# Fitting a minibinder to a mixed patch of grease and charge

A protein surface that mixes oily and charged side chains poses an awkward problem. A binder has to cover the hydrophobic parts without stripping water from charges it cannot pair. This site on a DUF1249 domain-containing protein from Litorivivens is such a surface, with aromatic rings and leucines lying among acids and arginines.

The target sequence is: MAGNFAWRKQQEIAVEHVAKSVYNVDLSAHLAECELNFVRLCRLLPRMEAGDERVFGIGEGLQVRIDVSERTPYTSLLKICQEHRALADLNNEMTVRVYHDAGVAEVASFAGCYRVLGKNEYPNRRMHQRDEKQQWNRFLGEWLQHCLAQGHSLGDPAALLTL

The starting minibinder, 77 residues long, is: SLRFTNIREAFFAGEREDVIELLREKSKAISSGELRSVLENFERMVRVFAPRSEQARYRQGFAEVEAEQAARIAAAQ

Co-folded model of the target and the binder:
């Protein structure tokens, strides 16, 4: 059965190429998300200067505050808080670092999330830490899109945010 | 079994049944509009953080909590 070895090698090579291609797409998608998050944040808070702030509602009982705690010539550090009127354990806080030169934003801290759910096996610690950061930035992206679509001024839920 | 008092703690611990039970309990103290907003927030968290094998079960549990609240509200009127 001389063909069994060549067949197995072809299968192993094909599997390796697919796995590498999927991994490269994930890295590309992560960078794209960080670039989109930069654009989304610019729409919510255009200048991002120290002391800048925006406060708005997202649905019934939820309020968001975005404020700029630091500004350097090339970066901003944002604090993003979500508070629920009746359920304090839904309150969420993120810090986001914005790199104005590179046009990207990344989550620097995510309160209450110290491990990735459902992860049990990774090749190394650097890859594990990278997946956590990717999940944080995906959440930021999903959340910012919700804010842009459903955000409204406080006191008038029908008055969507002017962007 | 171990009970959580904080929904976010239960969620990041991977304890889906505790998350659903906590949401069910808290749904008794908030309006239907407020519950909708809470569930939308958790649907985003599930989509991003939960394993794919758990995502459908989370969505089922959220739908049950919402339907149960609606039934309670209707019964009280």
């Amino acid at each position: 059965m001389a063909g069994n070895f060549a067949w197995r090698k072809q299968q192993e090579i094909a599997v390796e190429h697919v796995a590498k291609s999927v991994y490269n797409v994930d890295l590309s998608a992560h960078l794209a998300e960080c670039e989109l998050n930069f654009v989304r944040l610019c729409r919510l808070l255009p200048r991002m200067e120290a002391g800048d702030e925006r406060v708005f509602g997202i649905g019934e009982g939820l309020q968001v505050r975005i404020d700029v705690s630091e500004r350097t010539p090339y970066t901003s550090l944002l604090k993003i808080c979500q508070e629920h009127r009746a359920l304090a354990d839904l309150n969420n806080e993120m810090t986001v670092r914005v790199y104005h030169d590179a046009g990207v934003a990344e989550v620097a801290s995510f309160a209450g999330c110290y491990r990735v759910l459902g992860k049990n096996e990774y090749p190394n610690r650097r890859m594990h830490q990278r997946d956590e950061k990717q999940q944080w930035n995906r959440f930021l992206g999903e959340w910012l899109q919700h804010c842009l679509a459903q955000g409204h001024s406080l006191g008038d839920p029908a008055a969507l945010l002017t962007l | 079994s171990l009970r959580f008092t904080n929904i976010r703690e239960a969620f990041f611990a991977g304890e889906r049944e505790d998350v659903i039970e906590l949401l069910r309990e808290k749904s008794k103290a908030i309006s239907s509009g407020e519950l909708r907003s809470v569930l939308e927030n958790f649907e985003r968290m599930v989509r991003v953080f939960a394993p794919r094998s758990e995502q459908a079960r989370y969505r089922q549990g959220f739908a049950e909590v919402e339907a149960e609240q609606a039934a309670r509200i209707a019964a009280a009127q």

Every structure and binding outcome here is computed, and nothing has been measured.

At the start, the binder's helix 3 runs from target E60 and R85, past L87 and L90, to the aromatic patch around target F139. Helices 1 and 2 approach target D89. Each variant is built from the baseline, the best design so far, and its swaps carry forward only if it improves on that baseline.

## Helix 1 and the middle of helix 3

The first variant pairs F12E in helix 1 with F42L in helix 3. Binder F12 rests against target C113, and F42 against target L90. According to the prediction, the pair makes the binder better at holding the target, so it becomes the baseline.

L42 keeps the L90 contact, while E12 only grazes target Y114 and R115. The binder resettles, bringing its I30 against target A86 and its R44 against target F139, though its V38 leaves target H84 and L90. Shedding bulky rings may allow a better seating, but neither swap can be credited alone.

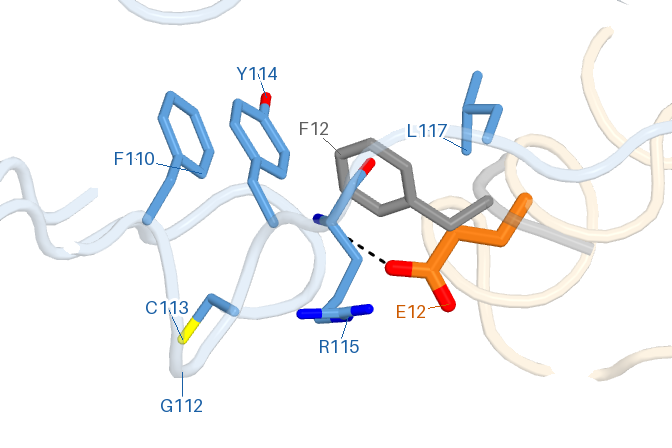
F12E is shown near target C113, Y114 and R115, with the old side chain gray, the new one orange and target residues blue. Throughout, dashed lines are the polar contacts of just the one model drawn; a bond that most other predictions lack is treated as absent in the text.

Next come R8F in helix 1 and R44K in helix 3. Binder R8 now touches target Y114, while R44 lies across target F139, E142, W143 and H146. The modelled binder is likely looser than the baseline.

F8 finds target L90, but K44 misses W143, and the pose shifts so that binder N6 and I7 let go of target D89. The new hydrophobic contact apparently fails to repay those losses.

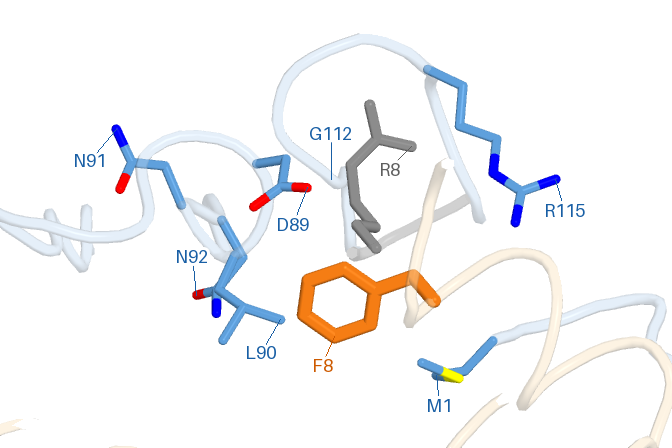
R8F is shown with target D89, L90, N91 and N92.

## The ends of helix 3 and the neighboring helix

P51L changes the loop after helix 3, where the binder's proline has no lasting contact with the target. For this swap, the model expects binding to fall sharply.

No reliable bound arrangement emerges, so contacts cannot explain the result. Proline restricts backbone rotation, and it may hold this loop in a shape that supports the end of the helix.

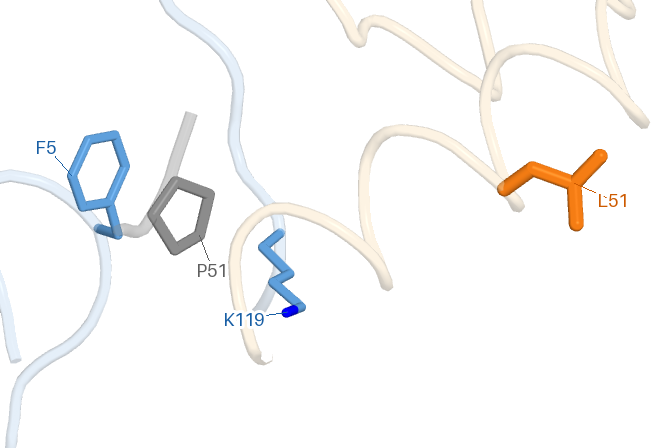
P51L is overlaid on the baseline's pose, near target F5 and K119.

At the other end of helix 3, E34W replaces a glutamate that forms a salt bridge with target R85 while sitting close to the like charge of target E60. The prediction is that the binder becomes far worse at holding the target.

The model cannot place this variant with confidence. Tryptophan would remove the repulsion, but it also gives up the salt bridge and puts a large ring in a polar spot, probably a poor trade.

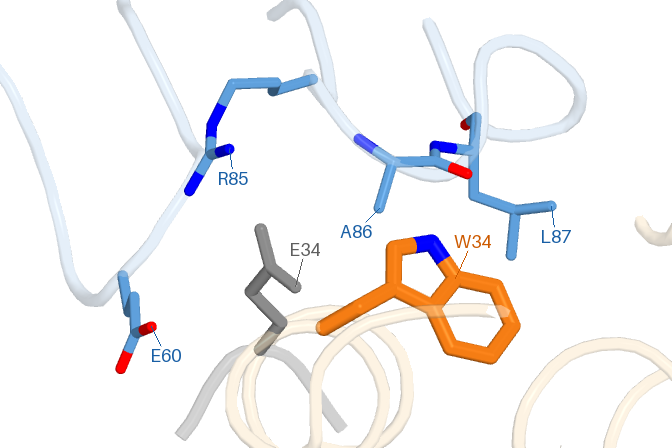
E34W is overlaid on the baseline's pose, beside target E60 and R85.

K26H alters a helix 2 lysine that leans on target L87, and it comes with P51M at the loop proline. Predicted binding is much looser than the baseline's.

Again there is no trustworthy pose. Losing proline could be enough to account for that, so the effect of histidine remains unknown.

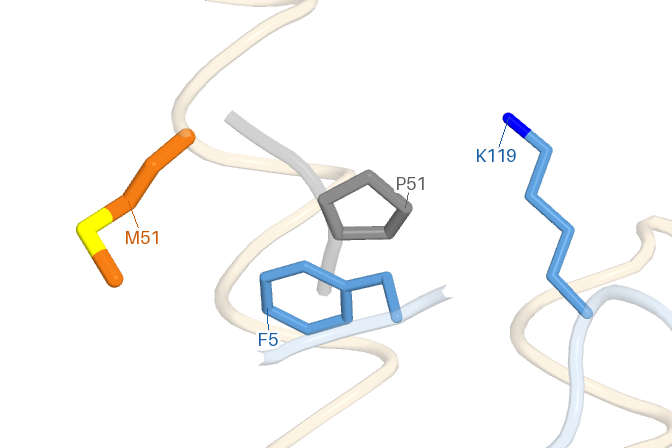
P51M is overlaid on the baseline's pose, with target F5 and K119.

## Helix 3 and the aromatic patch

R44I replaces the binder arginine that stretches over target F139, E142, W143 and H146. Here the model expects binding to rise substantially, and I44 joins the baseline.

Isoleucine touches F139, E142 and H146, so the gain brings no new partners. Despite the nearby acid, this largely aromatic surface seems to prefer a compact hydrophobic group, which has less flexibility to lose and no charge to pull out of water.

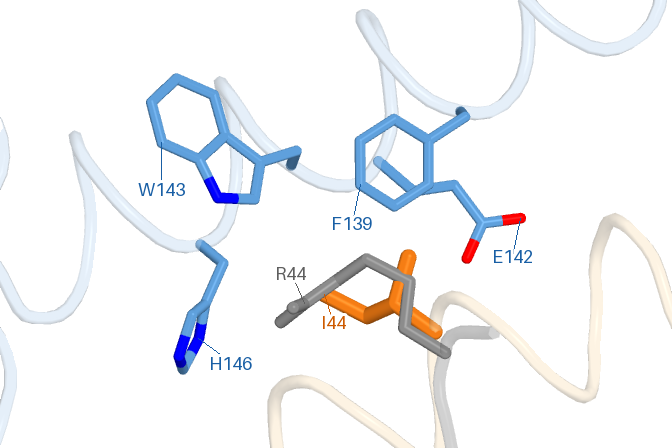
R44I is shown against target F139, E142, W143 and H146.

F49W and P51F are swapped together. Binder F49 nestles among target F110, Q135, W136 and F139, while P51 has no steady partner. According to the prediction, the binder's hold becomes far weaker.

No convincing complex forms in the model. Tryptophan may be too large for the pocket, but the missing proline is an equally available explanation.

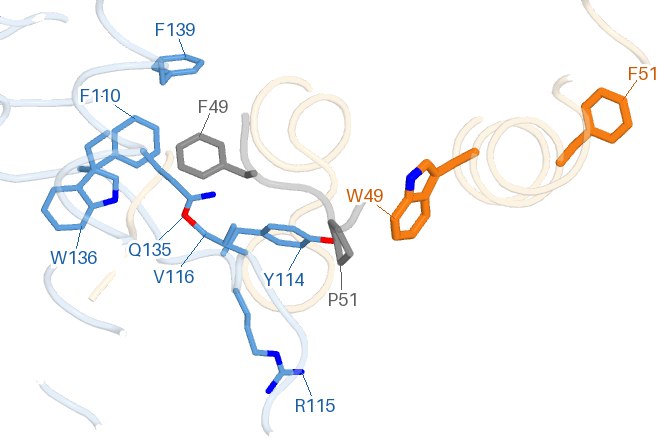
F49W and P51F are overlaid on the baseline's pose, near target F110, Q135, W136 and F139.

V38G and N41M sit about a turn apart on helix 3. Binder V38 touches target L87, and N41 only brushes target Q82, H84 and W143. The computed complex is likely tighter than the baseline, and both swaps are kept.

M41 settles against target Q82, L90 and W143, while G38 makes little contact. Binder I30 gains target L87, and binder E12 and E34 gain hydrogen bonds to target C113 and H84, respectively. Methionine plausibly fills space that asparagine leaves open, and glycine may let the helix approach, though their contributions cannot be separated.

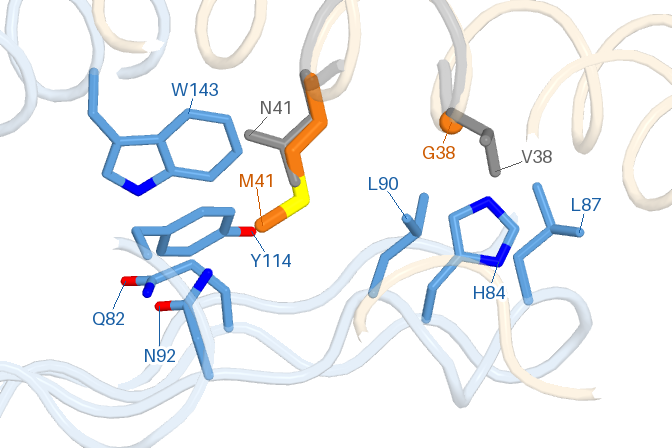
N41M and V38G are shown with target Q82, H84, L87, L90 and W143.

## Helix 1 and the far end of helix 3

R8D reverses a helix 1 charge that now only skims target D89, N91 and C113, while P51Y replaces the loop proline. The model expects a steep fall in binding.

Neither new residue holds a target contact. The binder shifts, and its I7, F11 and E12 lose contacts with target D89, Y114 and C113, respectively. Aspartate might be repelled by D89, but the proline swap confounds that reading.

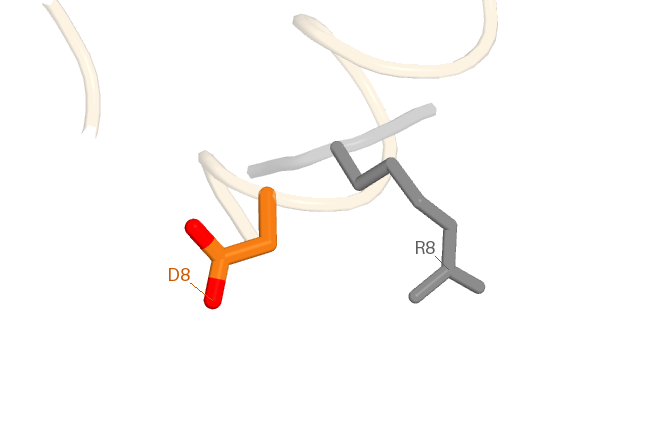
R8D is shown with the earlier binder overlaid on the variant's pose.

M45V shortens a helix 3 side chain that lies against target Y114 and F139, and P51M accompanies it in the loop. By the prediction, this binder is much worse at holding the target.

Its placement is too uncertain to read contacts from. Valine may lack the necessary reach, yet every variant without P51 fares badly, whatever else changes.

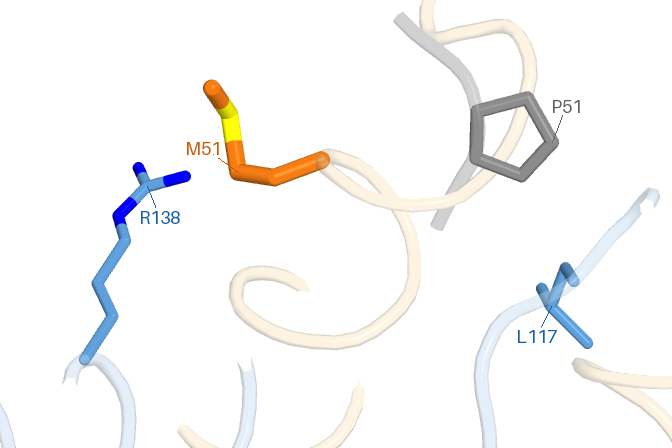
P51M is overlaid on the baseline's pose, near target L117 and R138.

I7V and E12F both alter helix 1. Binder I7 touches target D89 and hydrogen-bonds to it through the backbone, while E12 hydrogen-bonds to the backbone of target C113 and Y114. Modelled binding is about on par with the baseline, which stays in place.

V7 keeps the backbone bond, which needs no particular side chain, and also touches target L90. F12 lies against target G112 and C113, perhaps making up in packing what it loses in hydrogen bonds.

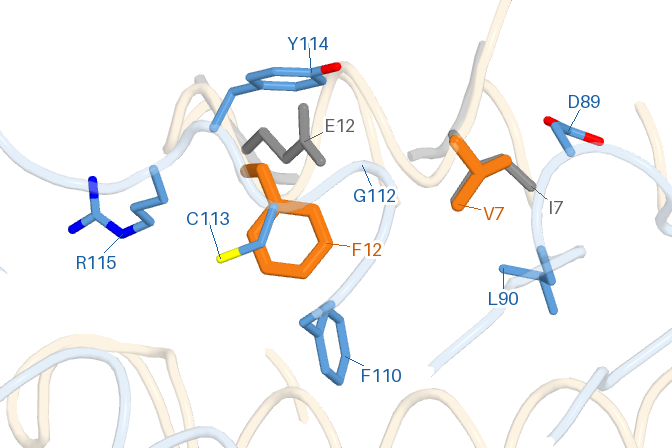
E12F and I7V are shown with target D89, L90, G112 and C113.

## Charges along helix 3

G38D and E40V move an acid along the helix. Binder G38 is in faint contact with target H84, L87 and L90, and E40 rests on target H146. For this pair, the model expects binding to fall.

D38 hydrogen-bonds to H84 and presses against the leucines, while V40 keeps H146. However, binder K26 loses a salt bridge to target D89, and binder E34 loses its backbone bond to H84. Placing a charge beside leucines may cost more than the new bond returns.

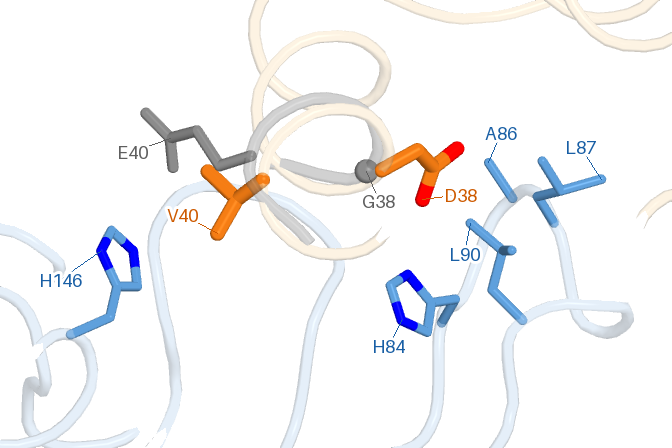
G38D and E40V are shown with target H84, L87, L90 and H146.

I44M comes with R47E. In the current baseline, binder I44 covers target F139, E142, W143 and H146, while R47 pairs with target E142 and makes a backbone hydrogen bond to target R138. The prediction gives this variant a weaker hold.

E47 keeps the backbone bond and switches its salt bridge to R138, while M44 loses F139. Poorer coverage of that ring is a plausible cause, although the new charge pairing could also contribute.

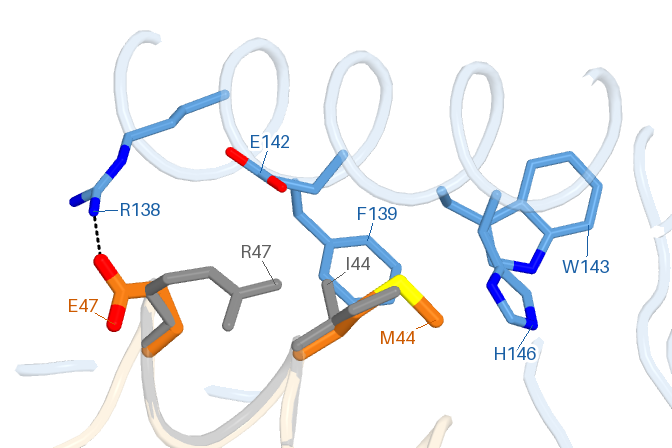
I44M and R47E are shown with target R138, F139, E142 and W143.

## Around the target's Y114 loop

E12Y on its own replaces the helix 1 glutamate that bonds to the backbone of target C113 and Y114. Predicted binding is roughly level with the baseline, so E12 stays.

Y12 rests on C113 without those hydrogen bonds, and binder F11 and F49 lose touch with Y114. These contacts appear to be dispensable.

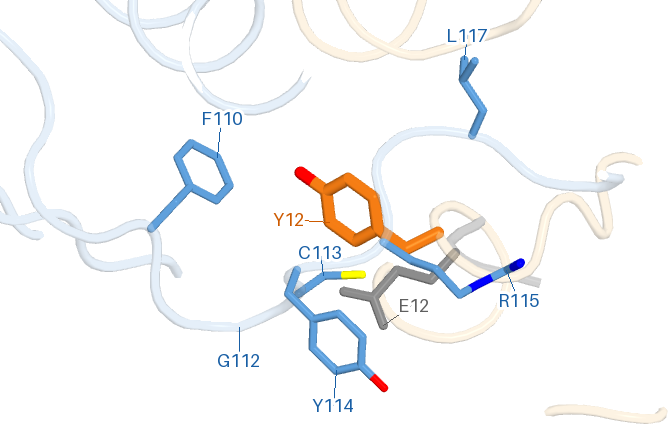
E12Y is shown beside target G112, C113 and Y114.

F11Y adds a hydroxyl to a helix 1 ring that touches target Y114. Its companion, V48I, enlarges a helix 3 residue that contacts target Q135, R138 and F139. The model expects binding to hold steady, and neither swap is kept.

Y11 hydrogen-bonds to the Y114 backbone, and I48 extends to target E142. Meanwhile, binder E12 loses target C113 and binder R47 loses its backbone bond to R138, so gains and losses may cancel.

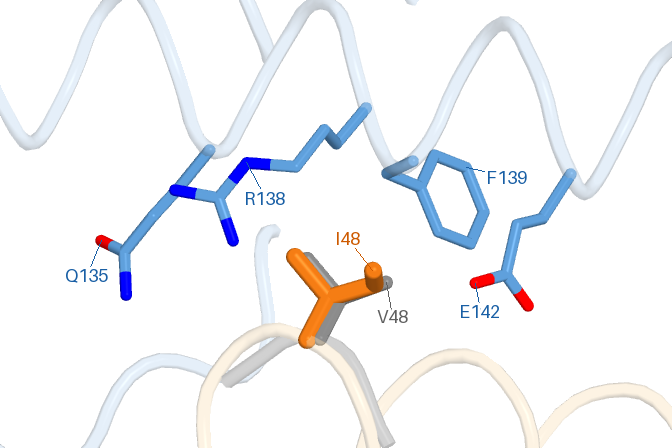
V48I is shown with target Q135, R138, F139 and E142.

E12S shortens the glutamate bonded to the target loop, while F49Y modifies the binder ring lying among target F110, Y114, Q135, W136 and F139. According to the prediction, the binder is no better or worse at holding the target, and the baseline stands.

S12 only skirts the loop. Y49 loses F110 and W136 but gains target R115, suggesting that a similarly sized ring can find a comparable seat.

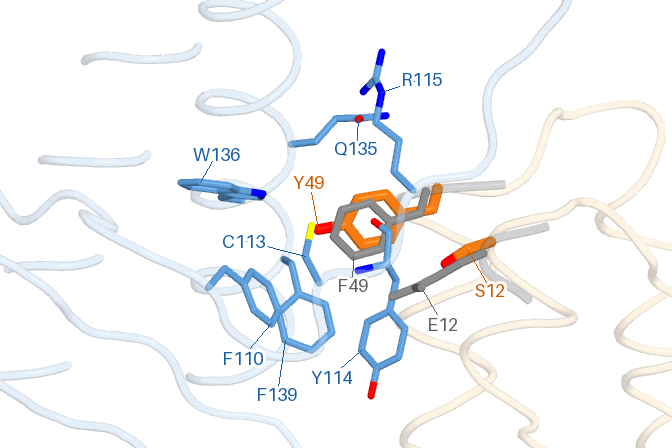
F49Y and E12S are shown with target F110, C113, Y114, Q135 and F139.

## The interface as a whole

The best design carries F12E, V38G, N41M, F42L and R44I. It is predicted to bind far better than the start, with a confidently modelled interface.

Its sequence is: SLRFTNIREAFEAGEREDVIELLREKSKAISSGELRSGLEMLEIMVRVFAPRSEQARYRQGFAEVEAEQAARIAAAQ

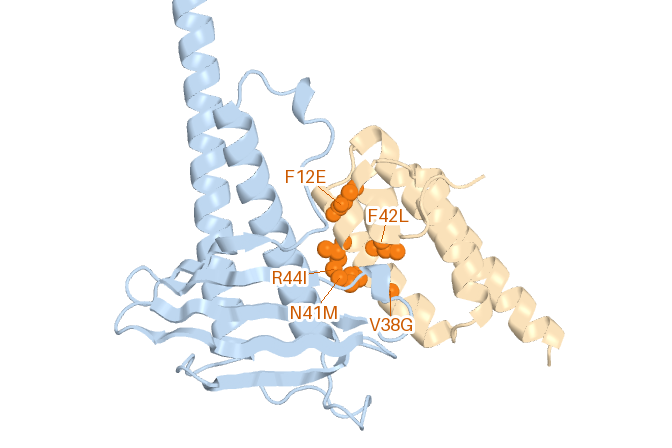
The final complex is shown with the target pale blue, the binder pale orange and side chains that differ from the start as orange spheres.

The predictions favor a hydrophobic face on helix 3. The clearest case is compact, branched isoleucine at binder position 44, against target F139. Long methionine at 41 is favored together with tiny glycine at 38, and binder L42, M45, V48 and a phenylalanine-sized ring at 49 complete the face.

Around it, the favored design pairs binder E34 with target R85, binder R47 with target E142, and binder K26 with target D89, which also holds the backbone of binder I7. Binder position 12 accepts varied side chains, whereas position 51 favors proline despite having no steady target contact.

The predictions argue most directly against replacing that proline with a bulky residue or putting tryptophan at 34. On the weaker evidence of paired swaps, they also discourage an acid at 38 or 47 and changes that pull helix 1 away from target D89.